The target was an adenylate cyclase from Bacillales, possibly just one domain of it: MSQELEIEFKNILTPDEFFRLLNELSLTEDSFVTQVNDYFDTESFALKERQSALRIRHKLDRYTLTLKEPHPDGILETHQSLSSYEMQQFKEQQQLPEGDVKTALLQYGVVIDQLNHLGSLTTKRAELPWRSGLLVLDENQYLTITDYELEFEAKEYHKGKQHFEELLQHFSITTRPTLTKIQRFFEAATLL

The starting binder was a nanobody, numbered sequentially along its chain: QVQLQESGGGLVQPGGSLRLSCAASGSVDDIVGIGWYRQDPGKGRELVALILVDVILLYAGSVKGRFTISRDNAKNTVYLEMSSLKPEDTAVYYCNAEVAGEGGGYTEFWGQGTQVTVSS

Here is the predicted structure of the unmutated complex.
Amino acid sequence: MSQELEIEFKNILTPDEFFRLLNELSLTEDSFVTQVNDYFDTESFALKERQSALRIRHKLDRYTLTLKEPHPDGILETHQSLSSYEMQQFKEQQQLPEGDVKTALLQYGVVIDQLNHLGSLTTKRAELPWRSGLLVLDENQYLTITDYELEFEAKEYHKGKQHFEELLQHFSITTRPTLTKIQRFFEAATLL
Amino acid sequence: QVQLQESGGGLVQPGGSLRLSCAASGSVDDIVGIGWYRQDPGKGRELVALILVDVILLYAGSVKGRFTISRDNAKNTVYLEMSSLKPEDTAVYYCNAEVAGEGGGYTEFWGQGTQVTVSS
Repeated sequence: MSQELEIEFKNILTPDEFFRLLNELSLTEDSFVTQVNDYFDTESFALKERQSALRIRHKLDRYTLTLKEPHPDGILETHQSLSSYEMQQFKEQQQLPEGDVKTALLQYGVVIDQLNHLGSLTTKRAELPWRSGLLVLDENQYLTITDYELEFEAKEYHKGKQHFEELLQHFSITTRPTLTKIQRFFEAATLL
Repeated sequence: QVQLQESGGGLVQPGGSLRLSCAASGSVDDIVGIGWYRQDPGKGRELVALILVDVILLYAGSVKGRFTISRDNAKNTVYLEMSSLKPEDTAVYYCNAEVAGEGGGYTEFWGQGTQVTVSS
């Protein structure tokens, strides 16, 4: 199945909170894997207007195209693997092979050859199993900015929210408003 | 709804300092970005400094190192400390708040503006 429902909770971290969590969770540099996200949308921001996002993630020599869409119970993610050649054809020629993401984009009425590269965001990510889900620590780099965030991918919304809030309180992490990585990229790009 | 009230503008000599204040009221817990824009007559507004998601401080290249943005959470007030002011910093300075909306979008709210004039 190339689709999954992702239930996640997110909080921005200060550098002090991030490094304190690394220490408390016994995470080291070797715990992190680097990934690069390239984001795409039309000139009219057709995906942004639908609270959706399209990305290619390069991780461990693999390219994954992902469409993220809002869902009442979380985020619906549709995945499609790309070869290096297919990734290049999409970035350079706006050509996309058949697959679940292409199908979903066409159902939106998105014209594939109108999709433009918006920019790149590099993430150093550590993941660990926690409370029947996945706890994720990110150090993100985009433009001239480095930021840090904590994510929790849960199996169930209500219990997941409770566990995440308990974790933030346990580590004395301030609850903060969230924006997606692509939204933060846009805000920074407008400034710089 | 968010209401923004700027103060602290005025006339200052080159090399001088000013502190601008922006008091926020209303639905302030939903603010995802708050900061300052400036505008010369006949030109568009230029983003000067921004506090994004309470943590990320962003500055325009032209003011980096001279201006400092900060927030007093107890007073819901954002400050712009301006030092080493230059004639080209002359502008109307506007406070701007971005508030998270339904569906992941956001709405902007603006203050009335405060004039900063740098001249000998």

The site centred on the target's Arg176 to Thr180 loop and the following helix, which carries Gln183, Arg184, Glu187 and Leu191, with Tyr142 and Asp147 on nearby strands. Every structure and binding effect described here was computed, and none was measured.

## Variant 1: positions 52 and 102

Arginine went in place of both Leu52 (CDR2) and Glu102 (CDR3). The leucine had rested against the target's Leu179, Arg184 and Glu187, while the glutamate had no lasting contact. Predicted affinity increased, making this the running best.

The pose shifted. Arg52 formed salt bridges with target Asp147 and Glu187 and hydrogen bonds to Tyr142 and the Arg184 backbone, while Arg102 lay against target Tyr157. Pairing with those acids plausibly outweighed the nearby positive charge of Arg184, though neither edit was tested alone.

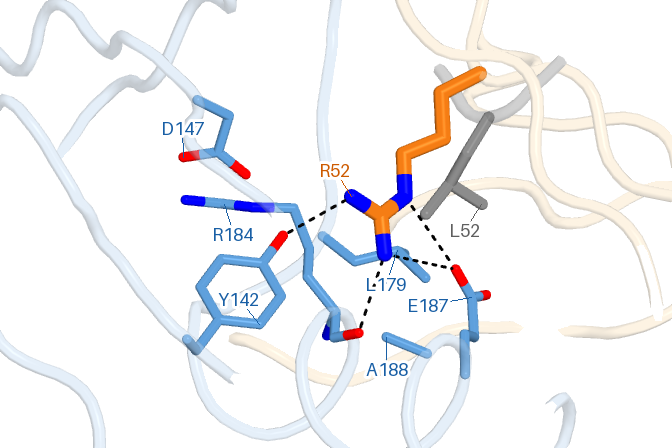
Arginine in place of Leu52 near Tyr142, Asp147 and Glu187, with the old side chain gray, the new one orange and target residues blue. Each close-up shows one of several predicted models, with close polar atoms joined by dashes; the text counts only contacts that most of the models share.

## Variant 2: positions 54, 59 and 105

This variant had asparagine in place of Asp54, valine in place of Tyr59 and asparagine in place of Gly105. Asp54 had formed a salt bridge with target Arg176; the other two only grazed the target. By the model, binding became far less likely. No reliable pose emerged, and the loss of Asp54's charge was one possible cause.

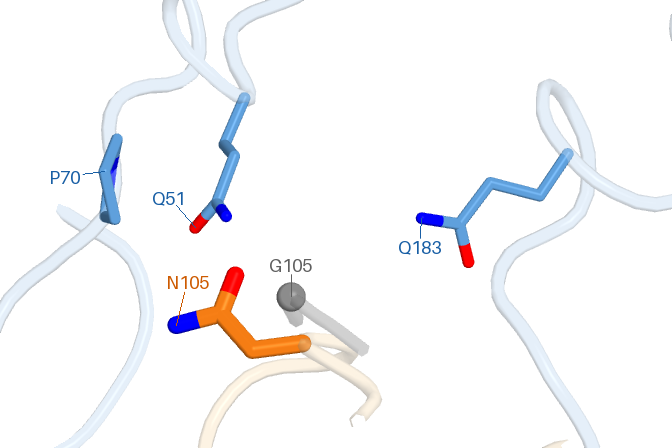
Asparagine in place of Gly105, with target Gln51, Pro70 and Gln183.

## Variant 3: positions 30, 50 and 52

Tyrosine went in place of Asp30, isoleucine in place of Leu50 and lysine in place of Arg52. Asp30 had brushed target Pro177, Leu50 had leaned on target Glu187, and Arg52 had held its polar network. Computed binding fell sharply, and the model could not place the binder confidently. Lysine keeps the charge but offers fewer hydrogen bonds, which may have mattered.

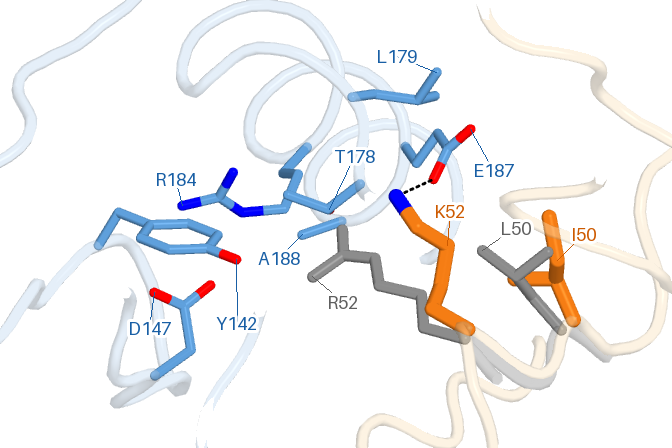
Lysine in place of Arg52 and isoleucine in place of Leu50, near target Asp147 and Glu187.

## Variant 4: positions 53 and 103

The edits were glutamate in place of Val53, which lay against target Arg176, and glutamine in place of Gly103, which skimmed the target's loop around His71. The pair was predicted to be very harmful. With no dependable pose, the cause stayed unclear, although glutamine may have crowded that loop.

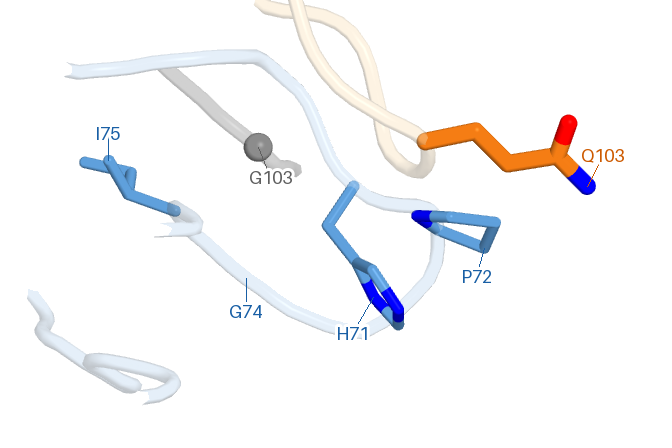
Glutamine in place of Gly103, laid onto the earlier pose beside target His71, Pro72, Gly74 and Ile75.

## Variant 5: positions 30, 102 and 105

Here arginine stood in place of Asp30, glutamate in place of Arg102 and threonine in place of Gly105. Arg102 had rested on target Tyr157, and the others made only glancing contact. Predicted affinity stayed about level, and the edits were not kept.

Glu102 hydrogen-bonded to Tyr157, Thr105 met target Gln51 and Pro70, and Arg30 stayed peripheral. A positive charge at 102 therefore seemed dispensable.

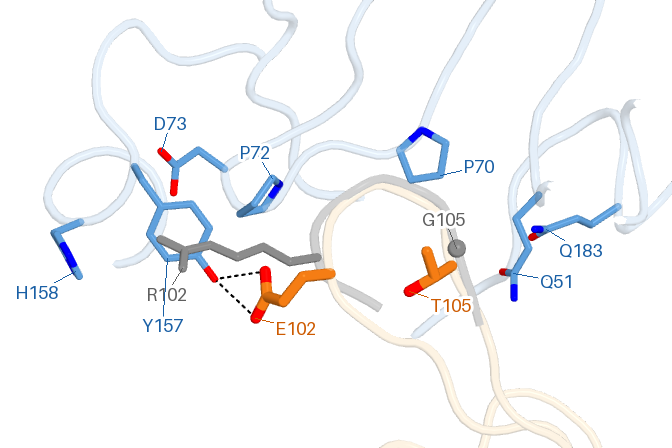
Glutamate in place of Arg102 and threonine in place of Gly105, with target Tyr157, Gln51 and Pro70.

## Variant 6: positions 52, 102 and 105

Aspartate went in place of Arg52, histidine in place of Arg102 and serine in place of Gly105. Arg52 had bridged target Asp147 and Glu187, Arg102 had touched target Tyr157, and Gly105 had contributed little. The variant was predicted to bind far worse and lacked a credible pose. Repulsion between Asp52 and the two acids was a likely, though unisolated, cause.

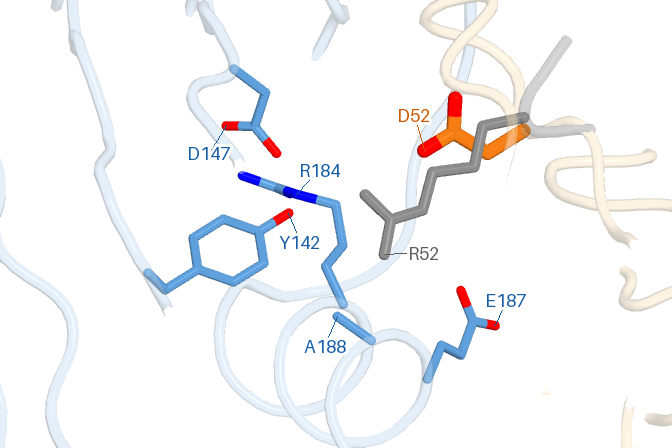
Aspartate in place of Arg52, laid onto the earlier pose near target Asp147 and Glu187.

## Variant 7: position 54

The sole edit was glutamate in place of Asp54, the salt-bridge partner of target Arg176. Predicted affinity decreased steeply, and no convincing pose remained. Since the charge was unchanged, this position apparently depended on aspartate's shorter reach or its effect on the shape of CDR2.

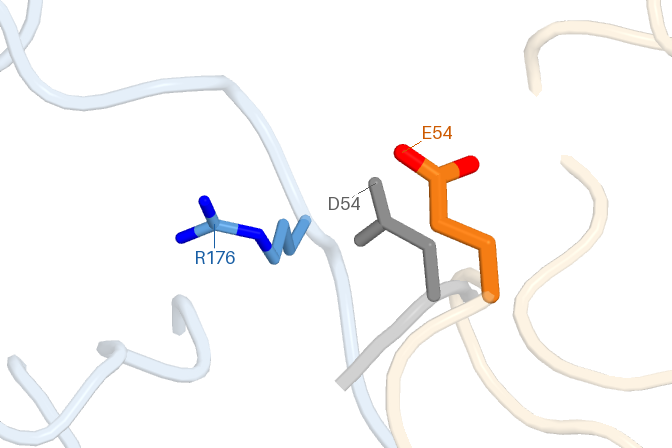
Glutamate in place of Asp54, with target Arg176.

## Variant 8: position 31

Tryptophan went in place of Ile31, a CDR1 residue that only brushed target Pro177. Computed binding went down. The large ring gained no contact, and the salt bridge from Asp54 to target Arg176 disappeared, suggesting that the bulk disturbed the neighbouring loop.

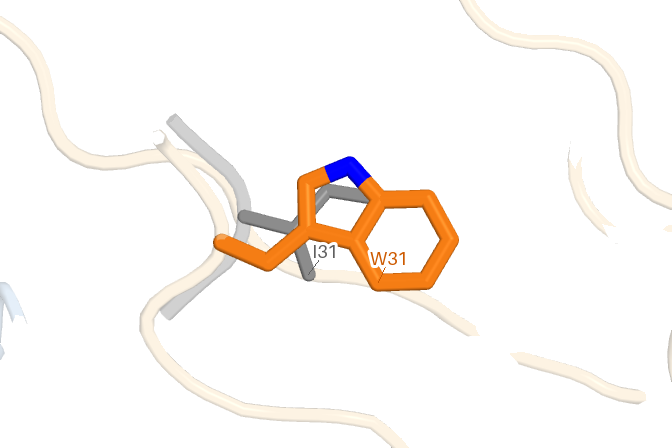
Tryptophan in place of Ile31, with no target residue close enough to draw.

## Variant 9: position 98

This variant carried lysine in place of Glu98, whose negative charge in CDR3 sat close to target Glu187. It was predicted to bind far better and became the running best. Lys98 formed a salt bridge with Glu187, so a single edit had evidently turned repulsion into attraction.

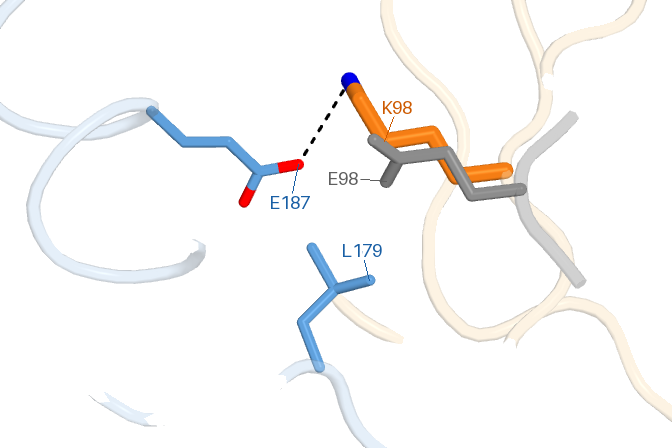
Lysine in place of Glu98, with target Leu179 and Glu187.

## Variant 10: positions 29, 32 and 33

In CDR1, serine went in place of Asp29, alanine in place of Val32 and threonine in place of Gly33. Asp29 had grazed target Pro177, Val32 had covered the target's Pro177 to Leu179 stretch, and Gly33 had no regular partner. The set was predicted to be helpful and was carried forward as the running best.

Ser29 stayed marginal, Ala32 kept valine's contacts, and Thr33 nestled against target Glu187 with a hydrogen bond. The binder's Leu47 and Leu50 also reached target Thr190 and Leu191, respectively. Further support for Glu187 may have helped, but the credit belonged to the set.

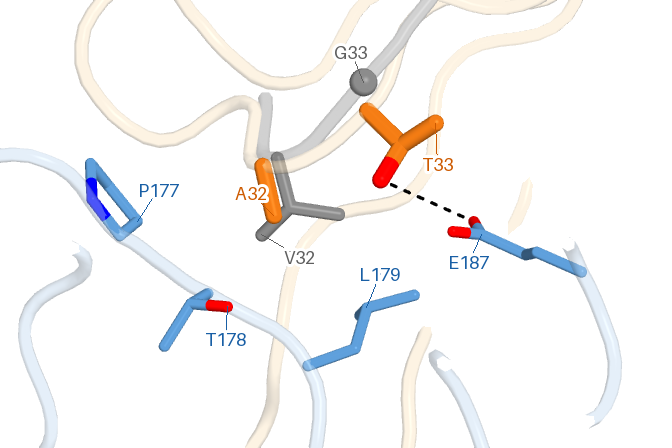
Alanine in place of Val32 and threonine in place of Gly33, with target Pro177, Thr178, Leu179 and Glu187.

## Variant 11: positions 55, 98 and 100

Glutamine went in place of Val55, asparagine in place of Lys98 and tryptophan in place of Ala100. On the target, Val55 had contacted Thr14 and Arg176, Lys98 had met Leu179 and Glu187, and Ala100 had skimmed Thr178 and Leu179. Computed binding dropped a long way.

Gln55 lost its contacts, Asn98 could not keep the salt bridge, and Arg52 let go of target Arg184. Trp100 settled on target Leu179 and Thr180, apparently too little compensation.

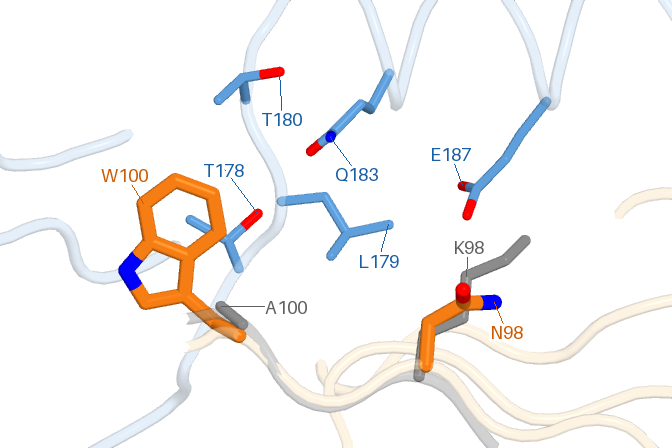
Tryptophan in place of Ala100 and asparagine in place of Lys98, near target Leu179, Thr180 and Glu187.

## Variant 12: positions 105 and 106

The edits were lysine in place of Gly105, a marginal contact, and histidine in place of Tyr106, which lay on target Leu179 and Gln183 and made a backbone hydrogen bond with target Gln51. The model rated this variant less likely to bind.

His106 kept those interactions and added a hydrogen bond to Gln183, while Lys105 reached target Gln51 and Pro70. Leu50 lost touch with target Leu191, but the contacts did not clearly explain the decline.

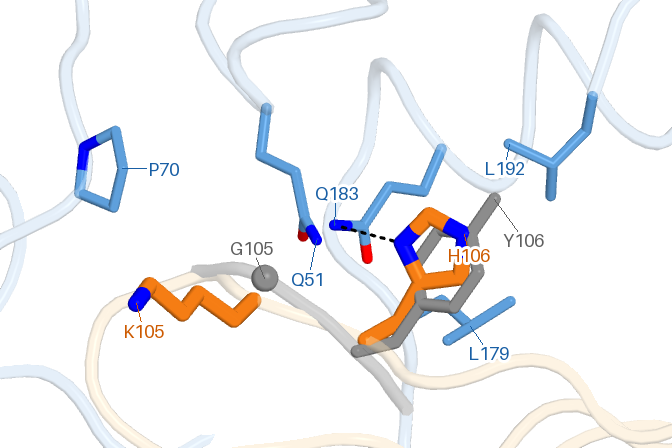
Histidine in place of Tyr106 and lysine in place of Gly105, with target Gln51, Pro70, Leu179 and Gln183.

## Variant 13: position 31

Valine went in place of Ile31, at the fringe of target Pro177. The edit was predicted to be harmless, though it was not kept. Valine made the same faint contact, so the position seemed to accept a compact branched side chain more readily than tryptophan.

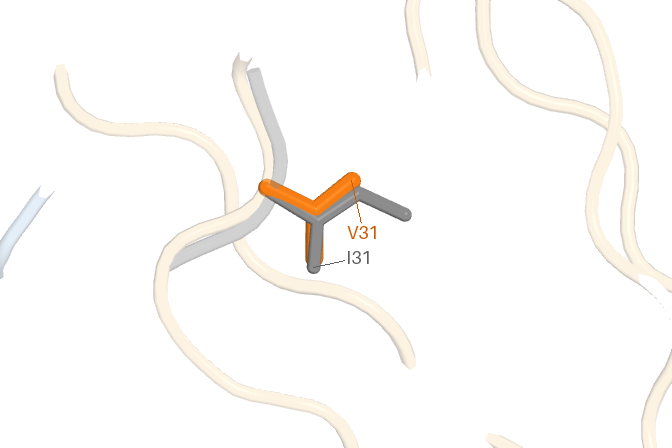
Valine in place of Ile31, with no target residue near enough to show.

## Variant 14: positions 29, 32 and 104

Tyrosine went in place of Ser29, tryptophan in place of Ala32 and serine in place of Gly104. Ser29 had grazed target Pro177, Ala32 had sat against that same loop, and the Gly104 backbone had hydrogen-bonded to target Gln183. Predicted affinity decreased greatly.

Positions 29 and 104 kept their contacts, and Trp32 additionally reached target Ile12, Arg184 and Glu187. However, Thr33, Leu47 and Leu50 each lost packing against the target's helix, so the ring may have wedged the surfaces apart.

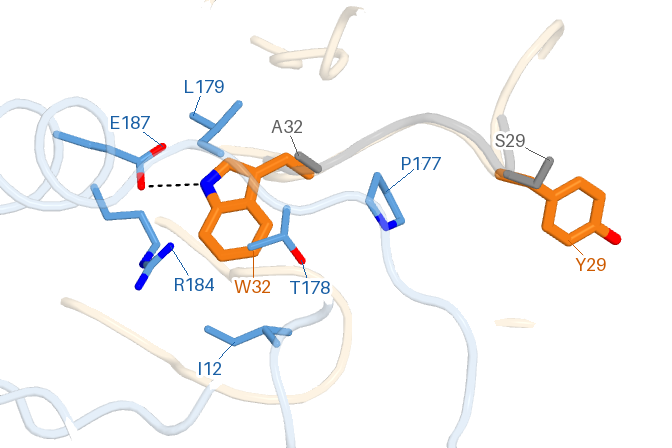
Tryptophan in place of Ala32 and tyrosine in place of Ser29, with target Ile12, Pro177, Leu179, Arg184 and Glu187.

## Variant 15: position 52

Asparagine went in place of Arg52, which had linked target Tyr142, Asp147, Arg184 and Glu187. This edit was predicted to be harmful. Asn52 retained only a hydrogen bond to Glu187, presumably lacking the length and charge to sustain the rest.

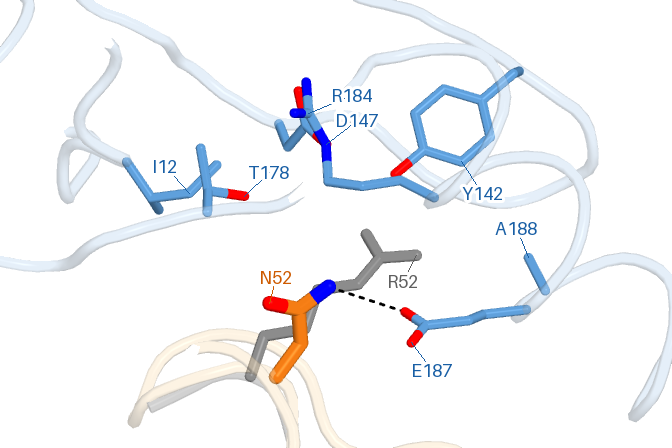
Asparagine in place of Arg52, with target Tyr142, Asp147, Arg184 and Glu187.

## The final design and the target's preferences

The overall best was variant 10, which carried Ser29, Ala32, Thr33, Arg52, Lys98 and Arg102. It had a confidently modelled interface and was predicted to bind far better than the start: QVQLQESGGGLVQPGGSLRLSCAASGSVSDIATIGWYRQDPGKGRELVALIRVDVILLYAGSVKGRFTISRDNAKNTVYLEMSSLKPEDTAVYYCNAKVAGRGGGYTEFWGQGTQVTVSS

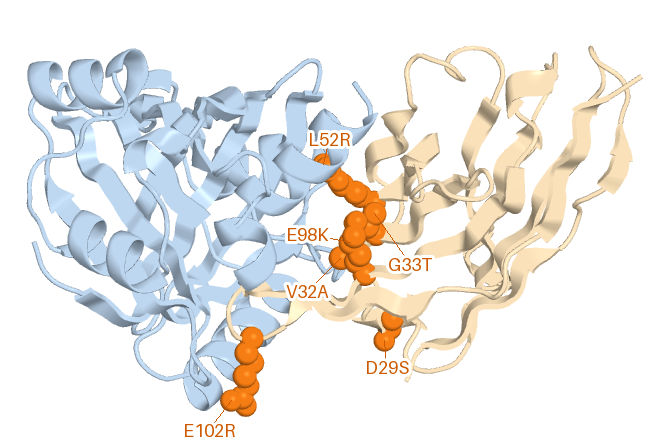
The final complex, with the target pale blue, the binder pale orange and side chains differing from the start as orange spheres.

Above all, the predictions favored positive and hydrogen-bonding groups around the target's Glu187: lysine at binder position 98, arginine at 52, which also reached Asp147 and Tyr142, and possibly threonine at 33. Target Arg176 was best served by aspartate at 54, flanked by valines at 53 and 55. The favored design also kept a small residue at 32 against the Pro177 loop, leucines at 47, 50 and 58 along the helix, and Gly104 and Tyr106 beside Gln183.

The predictions argued against acids facing Glu187, lengthening Asp54, and tryptophan at 31 or, less certainly, 32. Extra contacts alone did not raise computed binding, and variants that gained them while losing established ones fared worse.